The starting design is a nanobody that sits against strands, a helix and neighboring loops of cobalt-factor II C20-methyltransferase from Thermoproteaceae. All structures here are computed, so every effect on binding is a prediction rather than a measurement.

Target sequence: MIVVGLGPGDPSLVTVKAVEALRRADVVYVPASSRSERSLAERIVRRYTDAEVVVVEFPMGRTTEEELRRIAQGIEAGGNAVYAQLGDPALYSTFAKLMPFVKTPAEFVPGVTSITACAQYAGRVLAVGDQALAVVPASRRDLLEAAAELFDIVVVVKANRNVDVVNSLLRRFGGVAVRRCYMKDGEVSGEVTWDDYFTVAYIWRGR

Starting nanobody: DVQLQASGGGSVQAGGSLRLSCVASQNNIFSKVAGWYRQVPGSQRERVALIQGALTYYAGSVEGRFTISRDNAKNSIYLQMNNLKPEDSAVYYCRARRGTAYWGQGTQVTVSS

Computed backbone of the complex, before any changes:
Amino acid sequence: MIVVGLGPGDPSLVTVKAVEALRRADVVYVPASSRSERSLAERIVRRYTDAEVVVVEFPMGRTTEEELRRIAQGIEAGGNAVYAQLGDPALYSTFAKLMPFVKTPAEFVPGVTSITACAQYAGRVLAVGDQALAVVPASRRDLLEAAAELFDIVVVVKANRNVDVVNSLLRRFGGVAVRRCYMKDGEVSGEVTWDDYFTVAYIWRGR
Amino acid sequence: DVQLQASGGGSVQAGGSLRLSCVASQNNIFSKVAGWYRQVPGSQRERVALIQGALTYYAGSVEGRFTISRDNAKNSIYLQMNNLKPEDSAVYYCRARRGTAYWGQGTQVTVSS
Repeated sequence: MIVVGLGPGDPSLVTVKAVEALRRADVVYVPASSRSERSLAERIVRRYTDAEVVVVEFPMGRTTEEELRRIAQGIEAGGNAVYAQLGDPALYSTFAKLMPFVKTPAEFVPGVTSITACAQYAGRVLAVGDQALAVVPASRRDLLEAAAELFDIVVVVKANRNVDVVNSLLRRFGGVAVRRCYMKDGEVSGEVTWDDYFTVAYIWRGR
Repeated sequence: DVQLQASGGGSVQAGGSLRLSCVASQNNIFSKVAGWYRQVPGSQRERVALIQGALTYYAGSVEGRFTISRDNAKNSIYLQMNNLKPEDSAVYYCRARRGTAYWGQGTQVTVSS
């Protein structure tokens, strides 16, 4: 089986290798944790293949170990299967929940991560020289302030959470918030002023 | 060439049942990925059921009422449709995918109030 990254949202940012995998697929499994993620991922996949698309919902609240085993067995048994997720499969991957139940080695195809893509969307080079970069989920309130003190750049992923802390750090240290980068309704702002799952914030000291 | 023949459609009162069949002209056509679609005139085809390996998937509108099954020995897939509603009226198409897609010609299902 093959696990592919679909990139940040624009279908033209899918890698050539991912497109080749999608074209050979009989079935494409698309993990989604929201309707927006589902709609975007299905649209990208449909640009490149007429394979059957099966949505795997995460979190469905109560996805059980038994259901994960059944999905893994189905992926391994049924034709040319592709597991296709937004971004890059190395970072915050829902496939990681399936890996314990997958018996055969998966081939991974990298995708453009929103971590780097949203910085380019905002017209910025993320890090240069010896600058140290941290990637911190906004849900880790306990780490956000410490990371902003210690690192030259902090990339806050899923920055639709704990927005009060994220905006406080953006005002204190400087930076930008980005929603829906390389999507139709993309926006760059000095702070998070919206409620959107597709949110990344960059805290750049004095930048 | 591979042909899929769908059958078992017809007219039924609301609350009734029908069983659709789809037979492939060659072995192993349904062994991997197969499903049932339906189409109302003027609308896009929608998938109502899929079988892939040992797994089955259903559209929300039919879950609990429809059951897809497969018999590889008869080169067939089936759709058992229970508790039929007028909204289920459509042309039903079987599909298989094994490197390429194969479609049946369709069978009409009509559910009256």

Residues are numbered sequentially along each chain, not by an antibody scheme. The binder surrounds target Glu52 with Val33, Tyr37, Arg47, Leu50 and Arg95, and both arginines form salt bridges to it. CDR3 reaches target Asp26 and Asp50, CDR2 meets the helix carrying target Arg70 and Gly74, and CDR1 rests on the loop at target Gly79.

## Round 1: R95H

What does R95H do in CDR3? It makes a far poorer predicted binder and is discarded. Binder Arg95 forms a salt bridge with target Glu52 and hydrogen-bonds to the backbone of target Asp50, whereas the histidine variant cannot be placed reliably. Shorter and mostly neutral, histidine probably cannot serve both partners.

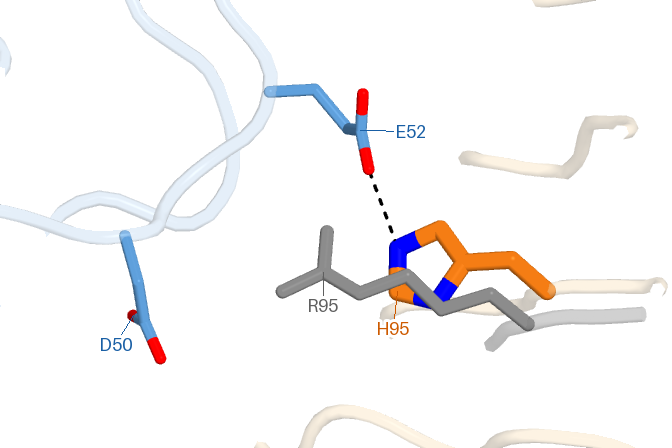
R95H near target Asp50 and Glu52, with the old side chain gray, the new one orange and target residues blue. Here and below, any dashes link polar atoms that lie close in one sampled model; a bond that most other predictions lack is treated as absent in the text.

## Round 2: Q52S/A54G

How does trimming CDR2 with Q52S/A54G fare? Predicted binding is essentially unchanged, and the starting design stays. Binder Gln52 lies against target Val27, Tyr29 and Gly78, hydrogen-bonding to Tyr29 and the Gly74 and Gly78 backbones. Serine keeps only the Tyr29 bond, and binder position 54 has no lasting contact either way. Glutamine's extra contacts may bring little net benefit.

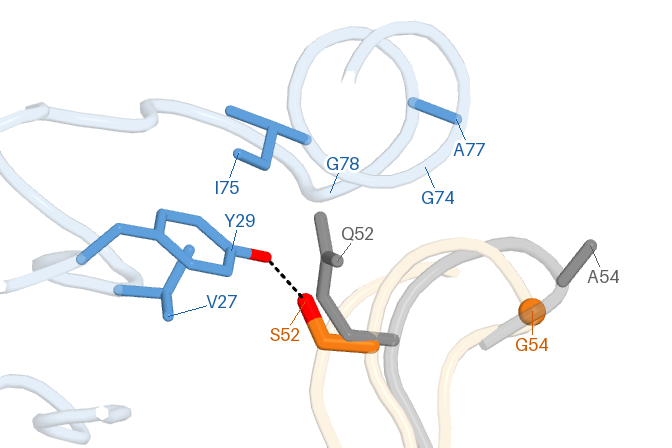
Q52S/A54G beside target Val27, Tyr29, Gly74 and Gly78.

## Round 3: R97W

What follows from R97W in CDR3? Predicted binding is far weaker, so arginine stays. Binder Arg97 forms salt bridges with target Asp26 and Asp50, touches Ala51 and hydrogen-bonds to the Ala25 backbone. The tryptophan variant finds no dependable position, plausibly because a bulky neutral ring suits this acidic patch badly.

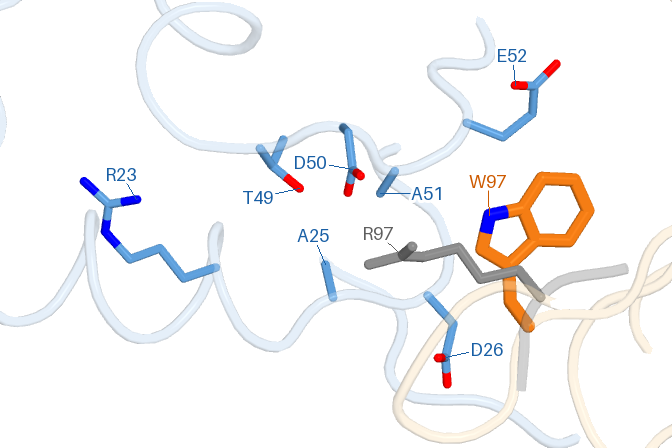
R97W among target Ala25, Asp26, Asp50 and Ala51.

## Round 4: R97Y

How does a smaller ring, R97Y, do there? This too is a far poorer predicted binder and is dropped. Its placement is uncertain, leaving no new contacts to read. Tyrosine can donate a hydrogen bond, but it lacks the charge that pairs arginine with the target's two aspartates.

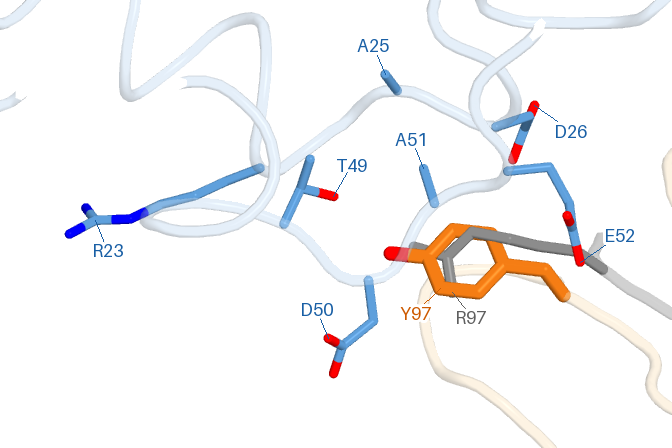
R97Y near target Asp26 and Asp50.

## Round 5: G99S

What happens when G99S adds a side chain in CDR3? Predicted binding is weaker, and glycine is retained. Both residues hydrogen-bond through their backbone to target Asp26, but with serine, binder Arg97 loses its packing against target Asp50. Glycine's flexibility may help the loop seat its neighbors.

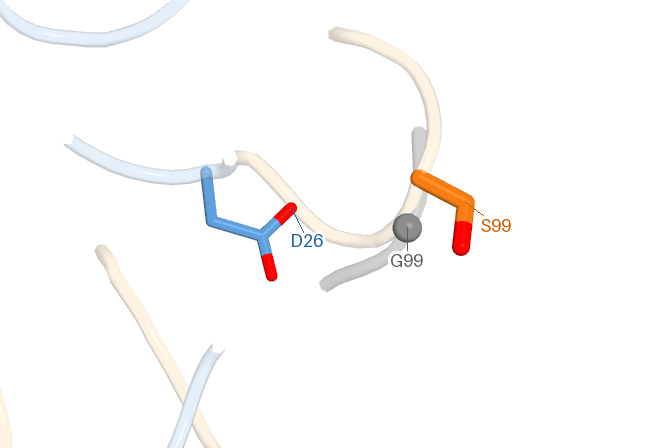
G99S next to target Asp26.

## Round 6: L55N/T100Q

Where does L55N/T100Q, spanning CDR2 and CDR3, lead? It gives a better predicted binder, now the best design so far. Binder Leu55 rests on target Arg70 and Gly74, while Asn55 stays against Arg70 and hydrogen-bonds to its backbone. Binder Gln52 also shifts its packing from target Tyr29 to Gly74. Binder position 100 makes no steady contact before or after, so the new bond is a plausible cause, though neither mutation is tested alone.

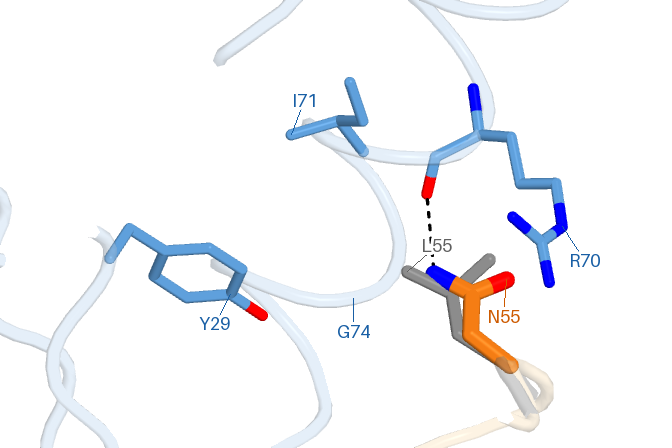
L55N beside target Arg70, Ile71 and Gly74.

## Round 7: K32L/V33R

How does CDR1 respond to K32L/V33R? Predicted binding is far weaker, and neither mutation is kept. Binder Lys32 lies on target Gly78 and Gly79, and binder Val33 touches target Glu52, but the variant has no reliable docking arrangement. A third arginine near that glutamate might crowd the site, although the loss of lysine could also be responsible.

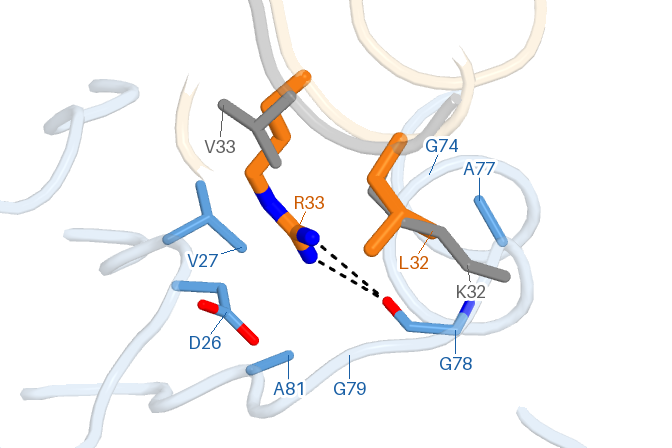
K32L/V33R with target Asp26, Val27, Gly78 and Gly79.

## Round 8: G53R

What comes of G53R in CDR2? The result is a far poorer predicted binder, so glycine stays. Binder Gly53 only grazes target Ala77 and Gly78. Arginine presses against Ala77 and hydrogen-bonds to its backbone, while binder Lys32 loses contact with target Gly78. The added contacts may come at the cost of loop strain or repulsion from the lysine.

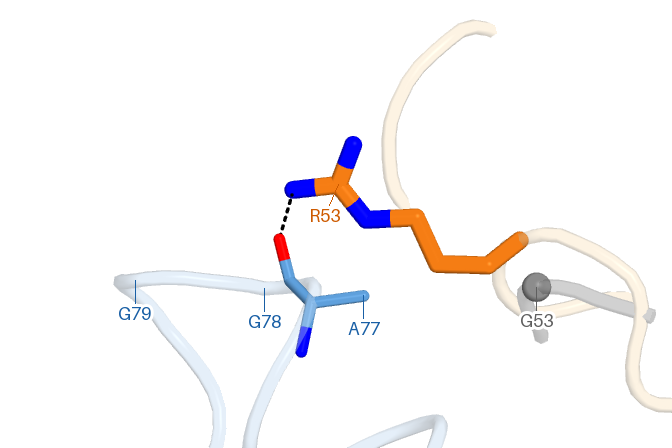
G53R by target Ala77, Gly78 and Gly79.

## Round 9: Q52N/N55F

What is the effect of Q52N/N55F in CDR2? Predicted binding is weaker, and the pair is set aside. Binder Asn52 hydrogen-bonds to target Tyr29 and the Gly74 and Gly78 backbones, but lacks glutamine's packing against Val27 and Gly74. Binder Phe55 covers target Arg70, Gln73 and Gly74, giving up the bond to the Arg70 backbone. Either loss could matter.

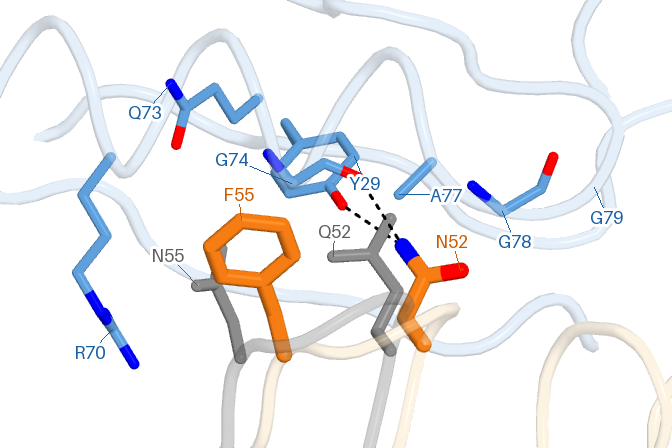
Q52N/N55F near target Tyr29, Arg70, Gln73 and Gly74.

## Round 10: K32Y

How does K32Y fare in CDR1? Predicted binding is stronger, making this the best design so far. Like lysine, binder Tyr32 lies against target Gly78 and Gly79, and it adds a hydrogen bond to the Gly78 backbone. Glycines leave the main chain exposed, which probably suits a flat ring tipped with a hydroxyl.

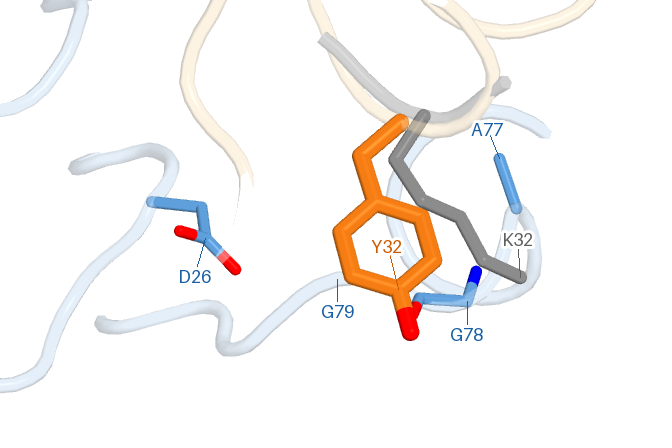
K32Y beside target Ala77, Gly78 and Gly79.

## Round 11: R97N

What does R97N do to CDR3 in this design? It yields a far poorer predicted binder and is not kept. Binder Asn97 merely touches target Asp26, losing arginine's salt bridges to Asp26 and Asp50, its bond to the Ala25 backbone and its contact with Ala51. Nothing in this variant appears to make up for them.

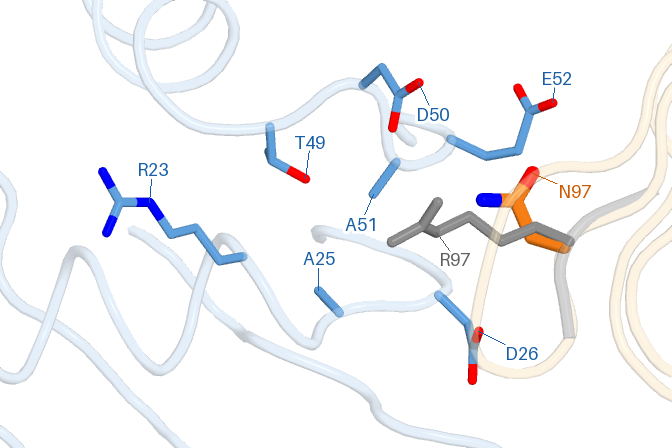
R97N among target Ala25, Asp26, Asp50 and Ala51.

## Round 12: V33W

What happens when V33W enlarges a CDR1 side chain? Predicted binding is far weaker, so valine remains. Binder Val33 nestles against target Asp26, Val27 and Glu52, while the tryptophan variant cannot be positioned with confidence. This central spot probably has too little room for a large residue, which would also fit round 7.

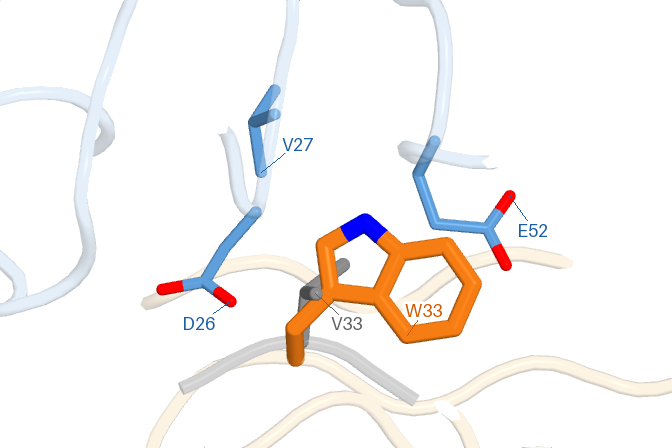
V33W laid onto the earlier design's pose, with target Asp26, Val27 and Glu52.

## Round 13: Q52A/R97N

How does Q52A/R97N, in CDR2 and CDR3, turn out? It is a better predicted binder and becomes the best design so far. Binder Ala52 only brushes target Tyr29 and Gly74, giving up glutamine's hydrogen bonds, and binder Asn97 again just touches target Asp26. Binder Tyr57 loses contact with target Arg70, and binder Arg95 loses a salt bridge to target Asp50. Binder Tyr32, however, gains a hydrogen bond to the backbone of target Gly74.

Only Q52A separates this design from round 11, so it accounts for the recovery when Asn97 is present. Alanine may free space for the tyrosine to reach the helix. Whether it would help alongside Arg97 is untested.

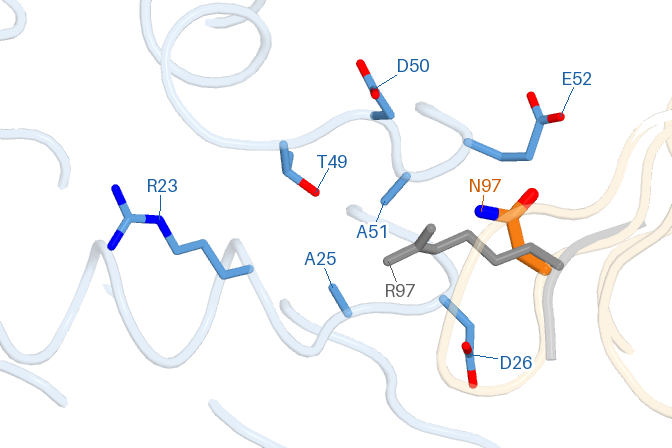
R97N, from the Q52A/R97N pair, near target Asp26 and Asp50.

## Round 14: N55S

What does shortening a CDR2 side chain with N55S do? Predicted binding is weaker, and asparagine stays. Binder Ser55 preserves the hydrogen bond to the backbone of target Arg70 but no longer packs against that residue. This position seems to benefit from having both.

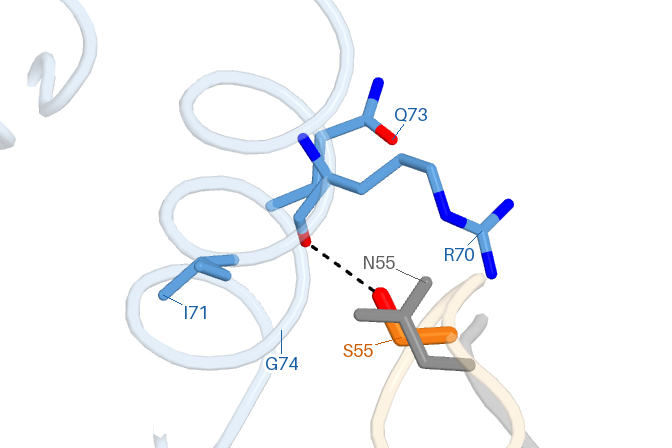
N55S beside target Arg70, Gln73 and Gly74.

## Round 15: Y32N/R95Y

What results from Y32N/R95Y in CDR1 and CDR3? The variant is a far poorer predicted binder and is discarded. Binder Tyr32 hydrogen-bonds to the backbones of target Gly74 and Ile75, and binder Arg95 pairs with target Glu52. With both replaced, no trustworthy placement emerges. Losing the ring, the charge or both could explain it.

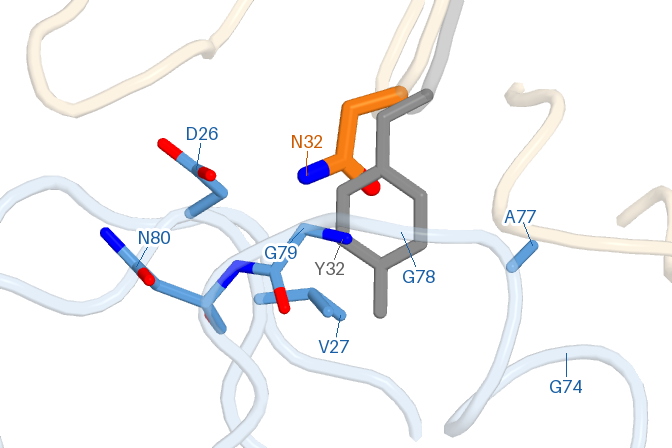
Y32N laid onto the earlier design's pose, near target Asp26, Val27, Gly74 and Gly79.

## Round 16: Y32L

How does Y32L fare in CDR1? Predicted binding is far weaker, so tyrosine is kept. Besides its two backbone bonds, binder Tyr32 fits against target Asp26, Val27, Ala77 and Gly79. Leucine reaches only target Gly78 and Gly79 and has no hydroxyl, suggesting that hydrophobic bulk alone is not enough.

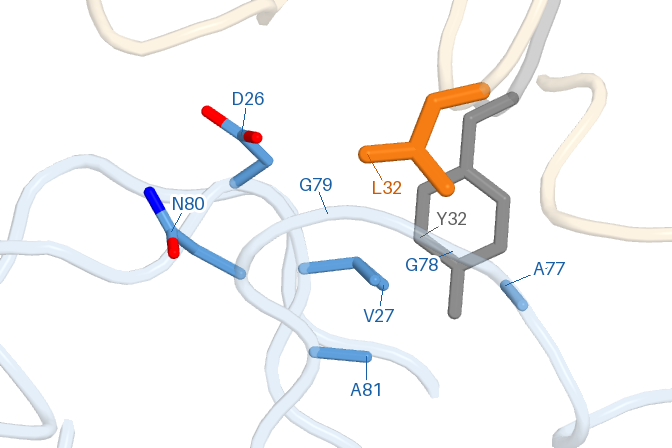
Y32L with target Asp26, Val27, Ala77, Gly78 and Gly79.

## What the target wants

The best design overall comes from round 13. It carries K32Y/Q52A/L55N/R97N/T100Q and is a far better predicted binder than the start, with a confidently modeled interface.

Final nanobody: DVQLQASGGGSVQAGGSLRLSCVASQNNIFSYVAGWYRQVPGSQRERVALIAGANTYYAGSVEGRFTISRDNAKNSIYLQMNNLKPEDSAVYYCRANRGQAYWGQGTQVTVSS

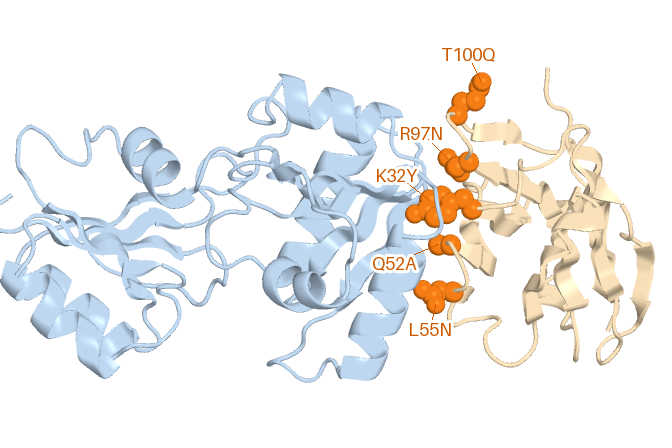
The whole final complex, with the target pale blue, the binder pale orange and side chains that differ from the start as orange spheres.

The predictions favor enclosing target Glu52 with positive charge from binder Arg47 and Arg95, a hydrogen bond from Tyr37, and packing from Leu50 and a compact Val33. Binder Tyr57 adds contact with target Val54. Of these binder positions, only 33 and 95 are tested by mutation.

Along the target's helix and glycine-rich loop, they favor side chains that both pack and hydrogen-bond to backbone: tyrosine at binder position 32 and asparagine at 55. Near target Asp26, binder position 97 does best with arginine while Gln52 is present, but asparagine serves when paired with a small Ala52.

On the binder, the predictions argue against bulky residues at 33, aromatic rings at 97, leucine at 32, removing the charge at 95, and replacing the glycines at 53 and 99.